Scientist: What is the target, and where does the binder sit?

Colleague: It is a FAS1 domain-containing protein. The site combines a helical, partly hydrophobic patch, a lysine on a strand and a methionine-rich tail.

Scientist: The target sequence is: MLRQSFAALLVAGSLAASGAAFAQSPVMVGGAPMYANKTIAQNAPEAPNLTTLVAAVKAAGLVDTLASKGPFTVFAPTDAAFAKLPKGTVETLVKPENKPTLTKILTYHVVAGDYSAERLMREARRNKGEVHLKTVEGEPLTVKMMGKKLVVIDRTGKAATIQTADVKQSNGVVHVIGSVLMPKMKPAKMG

The starting 65-residue minibinder is: DEDEEQLYYLMYLAMMFLENALKRGASPKKIRQAIRKAIKEAKKYKPSKKRDKFLKYLRKELKKQ

Predicted complex (target, then binder):
Amino acid sequence: MLRQSFAALLVAGSLAASGAAFAQSPVMVGGAPMYANKTIAQNAPEAPNLTTLVAAVKAAGLVDTLASKGPFTVFAPTDAAFAKLPKGTVETLVKPENKPTLTKILTYHVVAGDYSAERLMREARRNKGEVHLKTVEGEPLTVKMMGKKLVVIDRTGKAATIQTADVKQSNGVVHVIGSVLMPKMKPAKMG
Amino acid sequence: DEDEEQLYYLMYLAMMFLENALKRGASPKKIRQAIRKAIKEAKKYKPSKKRDKFLKYLRKELKKQ
């Protein structure tokens, strides 16, 4: 009886110290705290500026994927980023017949691995200011150094600014971006 | 420019929607209707080389249907 009591006290003490360290400096997204001990699927619904992304992920059936072990790097477009799409686009994408297109766009925002801003900067410096990432969708995206900032360049050549970098998750990292990324580059084929 | 960005998204989304509709065997009537809607939306943007190439592409695809 006394031996179990001492062991429980030691375990409780260690756990309390760990919890306190994680709670001291959460990254804010849309004015809400994000917690490093929660998954992407747990944090994203709490961000007031990511409501469109969360709805799209649910419609595509990707919640369980983003709750899984990872690690994942997610380039998360804000609601303002989605508002740049032509009127009615999101309503069209979430229709069941368009689920393959929606899944393609969403998985283009996901990279397997843990790509912090520091890692991206380091790798970009070694490769003429760029790092090429293979997305879960399969098409590459490019992260490019622009002075002290990083931009994400999609297959269409469009740059998305990283507005909030390094939002740590228990299963990866989120970079909040100002534009929706598009896979497959078709403009050359049309000319 | 906001117009140029919107046109860029319209171009790529229309192509992806068209590709998906063809893969899932949507009727020619539904495909023509979607292409005509994309033409109407594209005409709202300022004339440019990119817009005019996109309109040419859409009109070509409409004739195939």

Colleague: Every structure and outcome here is computed, with no experimental check. The binder makes contact mainly through its first helix, with some help from its third.

Scientist: The first trial is Tyr9→His. What does the tyrosine touch?

Colleague: It lies against target Lys84, Leu85, Pro86, Lys158, Val180 and Met182, hydrogen bonding to the Val180 backbone. The substitution is predicted to be very harmful. No reliable pose emerges, perhaps because histidine cannot span the same surface.

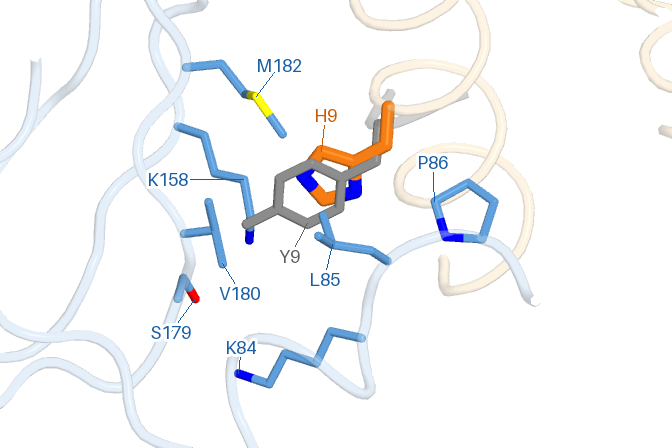
Tyr9→His near target Leu85, Lys158 and Val180, with the old side chain gray, the new one orange and target residues blue. Dashes in these pictures mark polar contacts in a single prediction; only those that persist from model to model count as bonds in the text.

Scientist: What about Arg24→His?

Colleague: Arginine rests against target Glu97. The calculation strongly disfavors the swap, and the binder's placement becomes uncertain. A long, positive side chain probably suits that acidic neighbor.

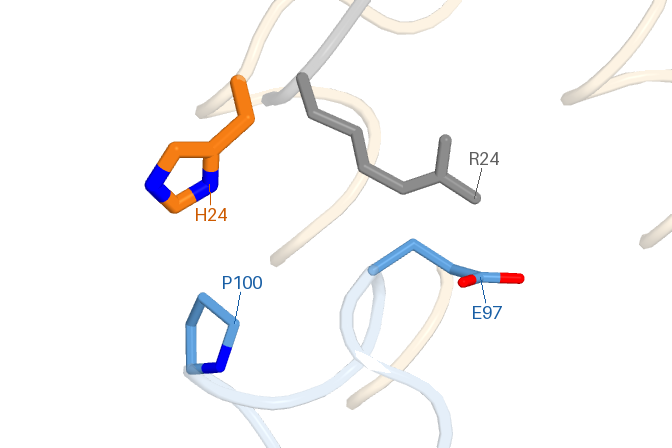
Arg24→His beside target Glu97 and Pro100.

Scientist: And Glu5→Ala?

Colleague: Glutamate forms salt bridges with target Lys84 and Lys158. The modelled interaction gets much weaker. Alanine makes no lasting contact and binder Tyr9 loses some packing, so the charge pairs may steady this end of the starting helix.

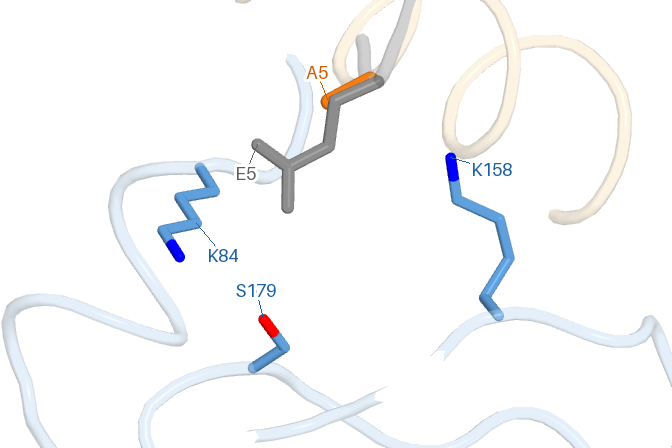
Glu5→Ala near target Lys84 and Lys158.

Scientist: How does Phe17→Leu with Asp52→Ala fare?

Colleague: Phenylalanine contacts target Thr92, Leu93, Asn98 and Thr101, while Asp52 has no stable partner. The pair is predicted to be helpful and becomes the current lead. Leucine keeps only Asn98 and Thr101, and Ala52 stays off the target, so the contacts do not explain the gain.

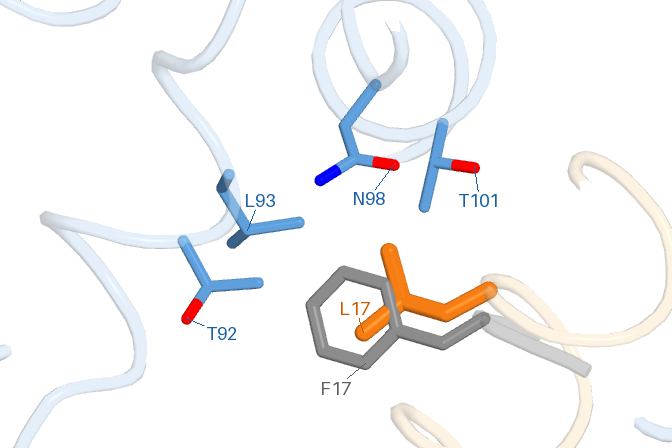
Phe17→Leu among target Thr92, Leu93, Asn98 and Thr101.

Scientist: What happens with Leu13→Ala, Lys53→Arg, Phe54→Val and Tyr57→Phe?

Colleague: Leu13 meets target Thr89 and Met182. Phe54 and Tyr57 touch target Met190, Tyr57 also reaches Lys189, and Lys53 only grazes Met190. The set is heavily disfavored by the calculation, with no trustworthy pose. Lost hydrophobic bulk at 13 and 54 is a plausible cause.

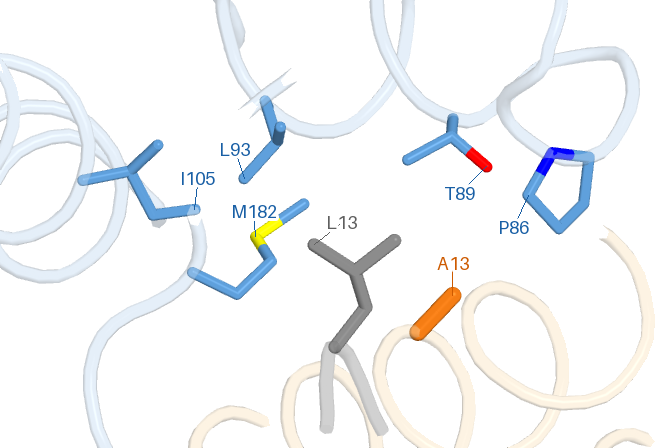
Leu13→Ala near target Thr89, Leu93 and Met182.

Scientist: And Leu13→Ile alone?

Colleague: Starting from the same Thr89 and Met182 contacts, the modelled interaction gets stronger, making this the current lead. Isoleucine adds target Leu85 and Leu93, and binder Gln6 reaches target Pro86. The branched shape seems to fit this hydrophobic patch better.

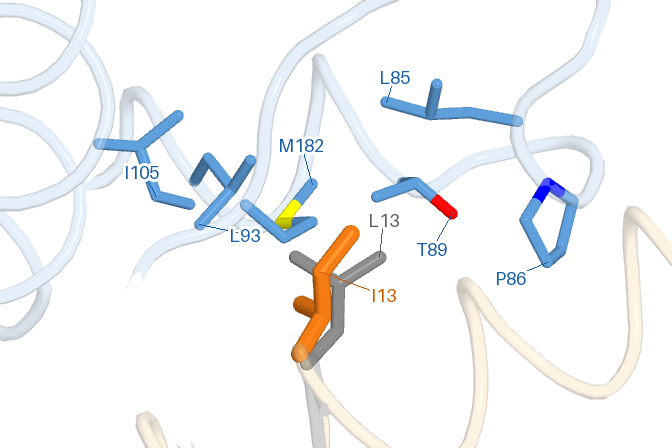
Leu13→Ile among target Leu85, Thr89, Leu93 and Met182.

Scientist: Next come Tyr9→Glu, Tyr12→Ser, Arg24→Asn and Glu61→Thr.

Colleague: Tyr9 covers the target around Leu85 and Val180, Tyr12 touches target Thr156 and Met185, Arg24 meets Glu97, and Glu61 has no lasting contact. Together they are predicted to be very harmful. The binder shifts, with Glu9 pairing with Lys158, Ser12 bonding to the target's Lys184 backbone and Asn24 hardly reaching Glu97. These polar contacts probably cannot replace the lost packing.

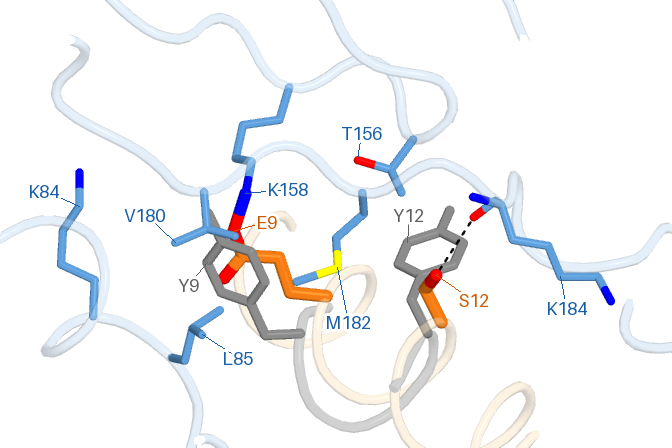
Tyr9→Glu and Tyr12→Ser near target Thr156, Lys158 and Lys184.

Scientist: What about Tyr12→Met with Glu19→Ile?

Colleague: Tyr12 lies on Thr156 and Met185, and Glu19 just brushes target Lys186. The pair is predicted to be harmless but brings no gain, so it is not kept. Met12 touches target Thr156 and Met182, and Ile19 touches Met185 and Pro187, suggesting the tyrosine ring is dispensable.

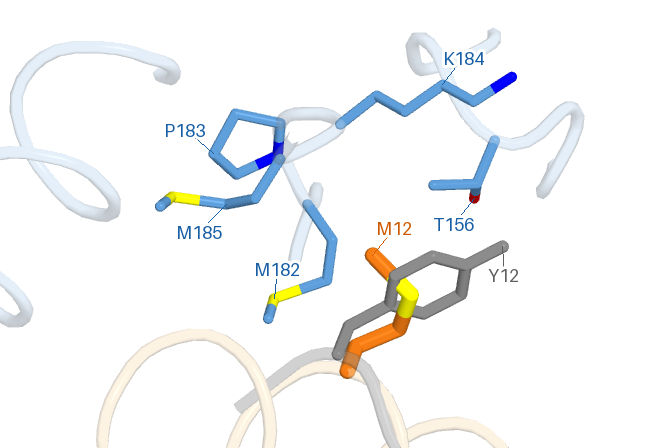
Tyr12→Met near target Thr156, Met182 and Met185.

Scientist: And Tyr8→Val, Tyr9→Asp, Tyr12→Met and Ala14→Asn?

Colleague: Tyr9 and Tyr12 hold the contacts just described, while Tyr8 and Ala14 have no stable ones in the current lead. The calculation favors this set, and all four carry forward. Asp9 forms a salt bridge with target Lys158, which binder Glu5 gives up, and touches Leu85 and Met182. Val8 and Met12 meet target Thr156, Met12 also reaches Lys184, and Asn14 stays clear. Smaller side chains may let the helix settle differently, but no single substitution can take the credit.

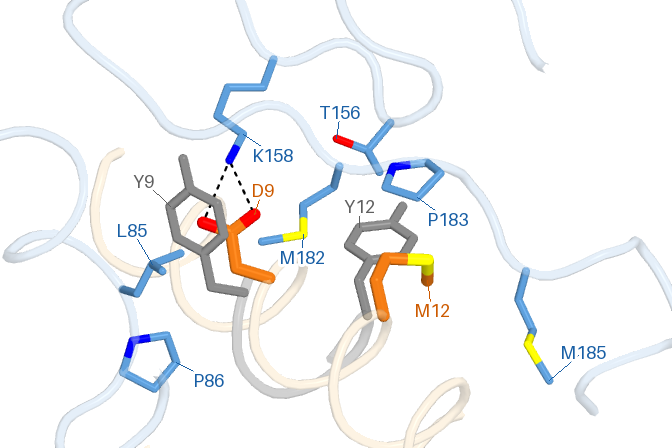
Tyr9→Asp and Tyr12→Met near target Leu85, Thr156, Lys158 and Met182.

Scientist: How do Asp9→Thr, Met12→Asn, Ile13→Asn and Arg24→Leu do?

Colleague: The old residues engage target Lys158, Thr156, Met182 and Glu97, respectively. The modelled interaction gets far weaker, and no dependable pose remains. Losing two charges and two hydrophobic side chains probably removes too much at once.

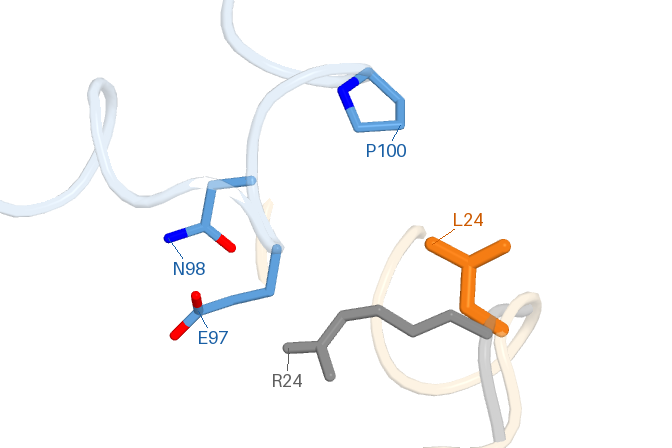
Arg24→Leu near target Glu97 and Asn98, overlaid on the earlier design's pose.

Scientist: What about Met16→Phe, Leu17→Tyr, Glu19→Leu and Arg24→Gln?

Colleague: Met16 nestles against target Lys104, Ile105 and Pro183, and Leu17 against Thr92, Asn98 and Thr101. Glu19 touches target Met185, and Arg24 hydrogen bonds to the Glu97 backbone. The combination is predicted to be very harmful, leaving the placement unresolved. Crowding by the rings or loss of the arginine could be responsible.

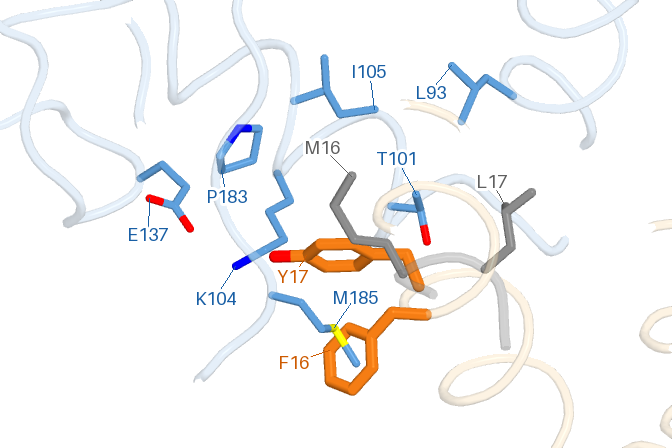
Leu17→Tyr and Met16→Phe near target Leu93, Thr101 and Ile105, overlaid on the earlier design's pose.

Scientist: And Asp9→Met by itself?

Colleague: Aspartate pairs with Lys158 and touches Leu85 and Met182. The substitution is disfavored by the calculation. Methionine still contacts Leu85 and Lys158 but cannot form the salt bridge, suggesting the charge matters in the current lead.

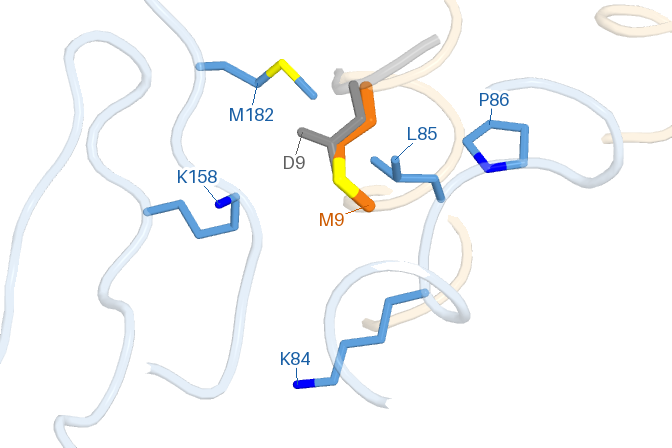
Asp9→Met near target Leu85, Lys158 and Met182.

Scientist: Then Asp9→Gly, Met16→Phe, Asn20→Thr and Tyr57→Asn?

Colleague: Asp9 holds Lys158 and Met16 sits by Ile105. Asn20 bonds to the Glu97 backbone and touches target Pro100, while Tyr57 meets Met190. The modelled interaction gets much weaker, without a credible pose. Contacts change all along the site, and glycine may also loosen the helix.

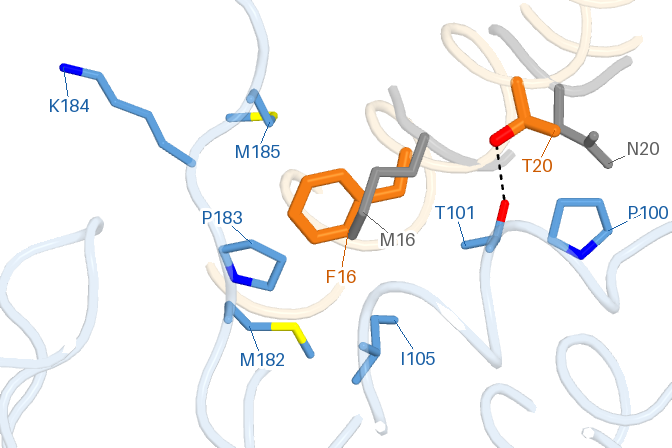
Met16→Phe and Asn20→Thr near target Pro100, Thr101 and Ile105.

Scientist: What does Met15→Phe with Met16→Trp do?

Colleague: Met15 lies on target Met185 and Met190, and Met16 on Lys104, Ile105 and Pro183. The pair is predicted to be harmful. Phe15 adds target Lys189, and Trp16 gains Lys184, Met185 and a hydrogen bond to the Pro183 backbone but loses Ile105. That hydrophobic contact may matter more than the additions.

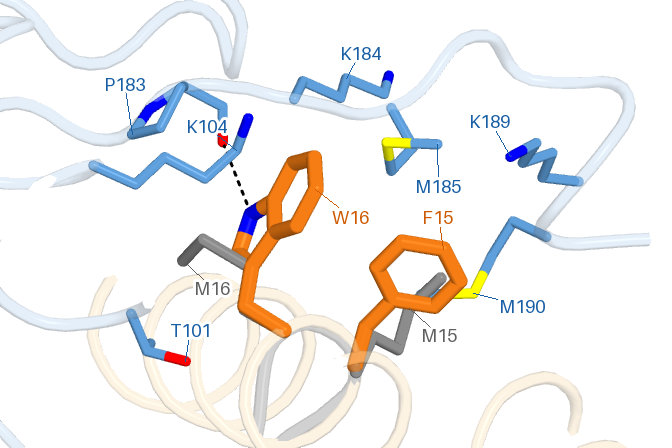
Met16→Trp and Met15→Phe near target Lys104, Pro183, Met185 and Met190.

Scientist: And Met15→Val?

Colleague: Here too the methionine spans Met185 and Met190. The modelled interaction is essentially unchanged, and the current lead stays. Valine keeps only Met185, so the reach to Met190 appears optional.

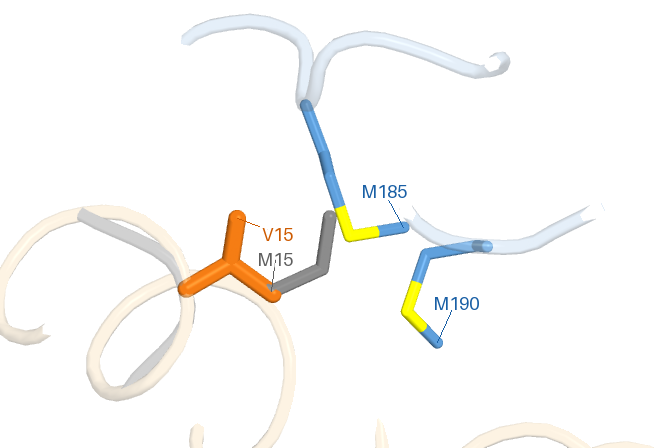
Met15→Val beside target Met185 and Met190.

Scientist: What about Pro28→Ser with Lys46→Pro?

Colleague: Pro28 in the second helix and Lys46 in a loop have no lasting target contacts. The pair is predicted to be harmless, though it is not adopted. Both replacements also stay off the interface, which probably explains the tolerance.

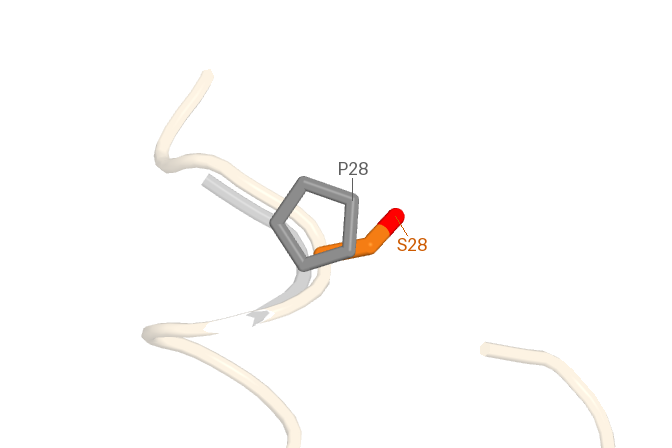
Pro28→Ser, with no target residue close enough to draw.

Scientist: And Asp9→Tyr with Met16→Arg?

Colleague: Asp9 supplies the Lys158 salt bridge, and Met16 the packing around Ile105. The calculation strongly disfavors the pair. Tyr9 regains its bond to the Val180 backbone, while Arg16 loses Ile105 and Pro183 and sits close to target Lys104. Repulsion between those positive charges is a likely contributor, alongside the lost salt bridge.

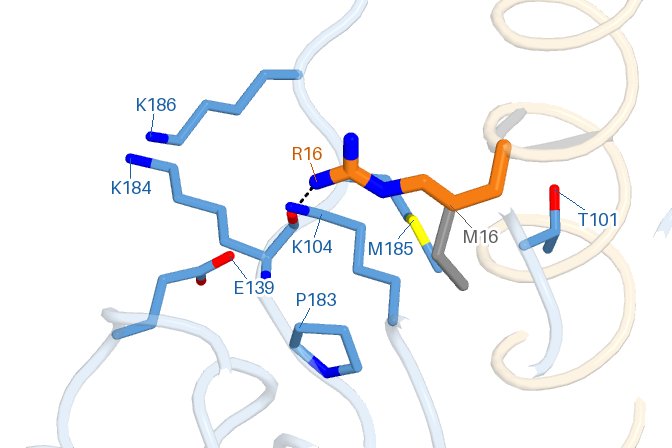
Met16→Arg near target Thr101, Lys104 and Lys184.

Scientist: How does Leu17→Ala with Glu19→Val fare?

Colleague: Leu17 covers Thr92, Asn98 and Thr101, and Glu19 touches Met185. The pair is predicted to be very harmful, and no reliable pose appears. Since an earlier design tolerates isoleucine at 19, lost packing at 17 is the likelier cause.

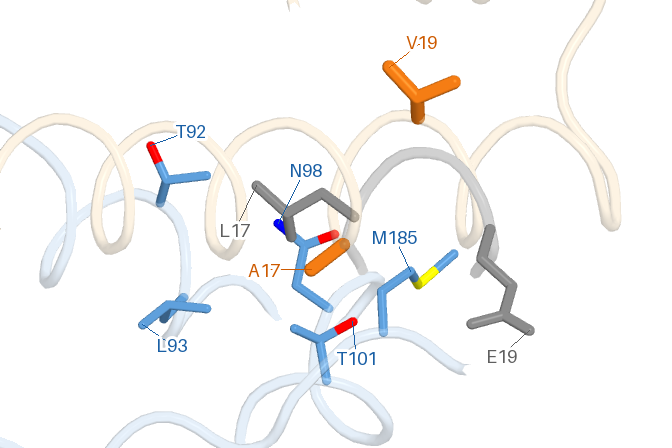
Leu17→Ala and Glu19→Val near target Thr92, Thr101 and Met185, overlaid on the earlier design's pose.

Scientist: Which design comes out best overall?

Colleague: The one carrying Tyr8→Val, Tyr9→Asp, Tyr12→Met, Leu13→Ile, Ala14→Asn, Phe17→Leu and Asp52→Ala. Its modelled interaction is far stronger than the starting design's, and the interface is predicted with confidence.

Its sequence is: DEDEEQLVDLMMINMMLLENALKRGASPKKIRQAIRKAIKEAKKYKPSKKRAKFLKYLRKELKKQ

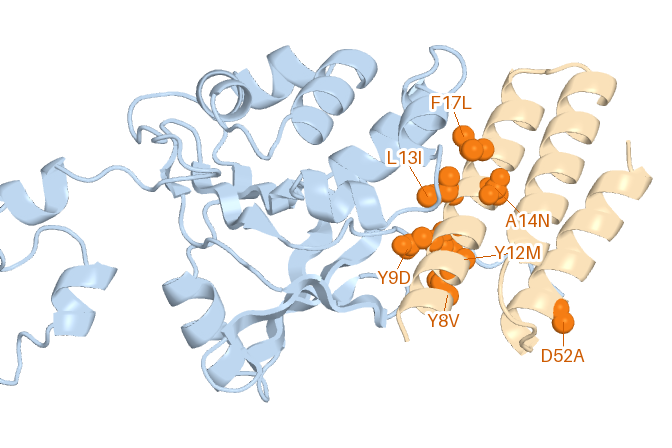
The final complex, with the target pale blue, the binder pale orange and side chains that differ from the start as orange spheres.

Scientist: So what does this target want from a binder?

Colleague: The predictions favor a helix with a hydrophobic middle and charged ends. In the middle, they favor Ile13 against target Thr89 and Met182, Met16 against Ile105 and Pro183, and Leu17 against Thr92 and Thr101. At one end they favor an acid facing target Lys158, first Glu5 and later Asp9. At the other, Asn20 and Arg24 hold target Glu97, and every variant lacking that arginine fares far worse. Binder positions 12, 15 and 19 allow some latitude.

The predictions argue against histidine at 9 or 24, and against methionine in place of Asp9. On evidence from combined substitutions only, they also disfavor small or polar residues at 13, alanine at 17, and aromatic or positive side chains at 16.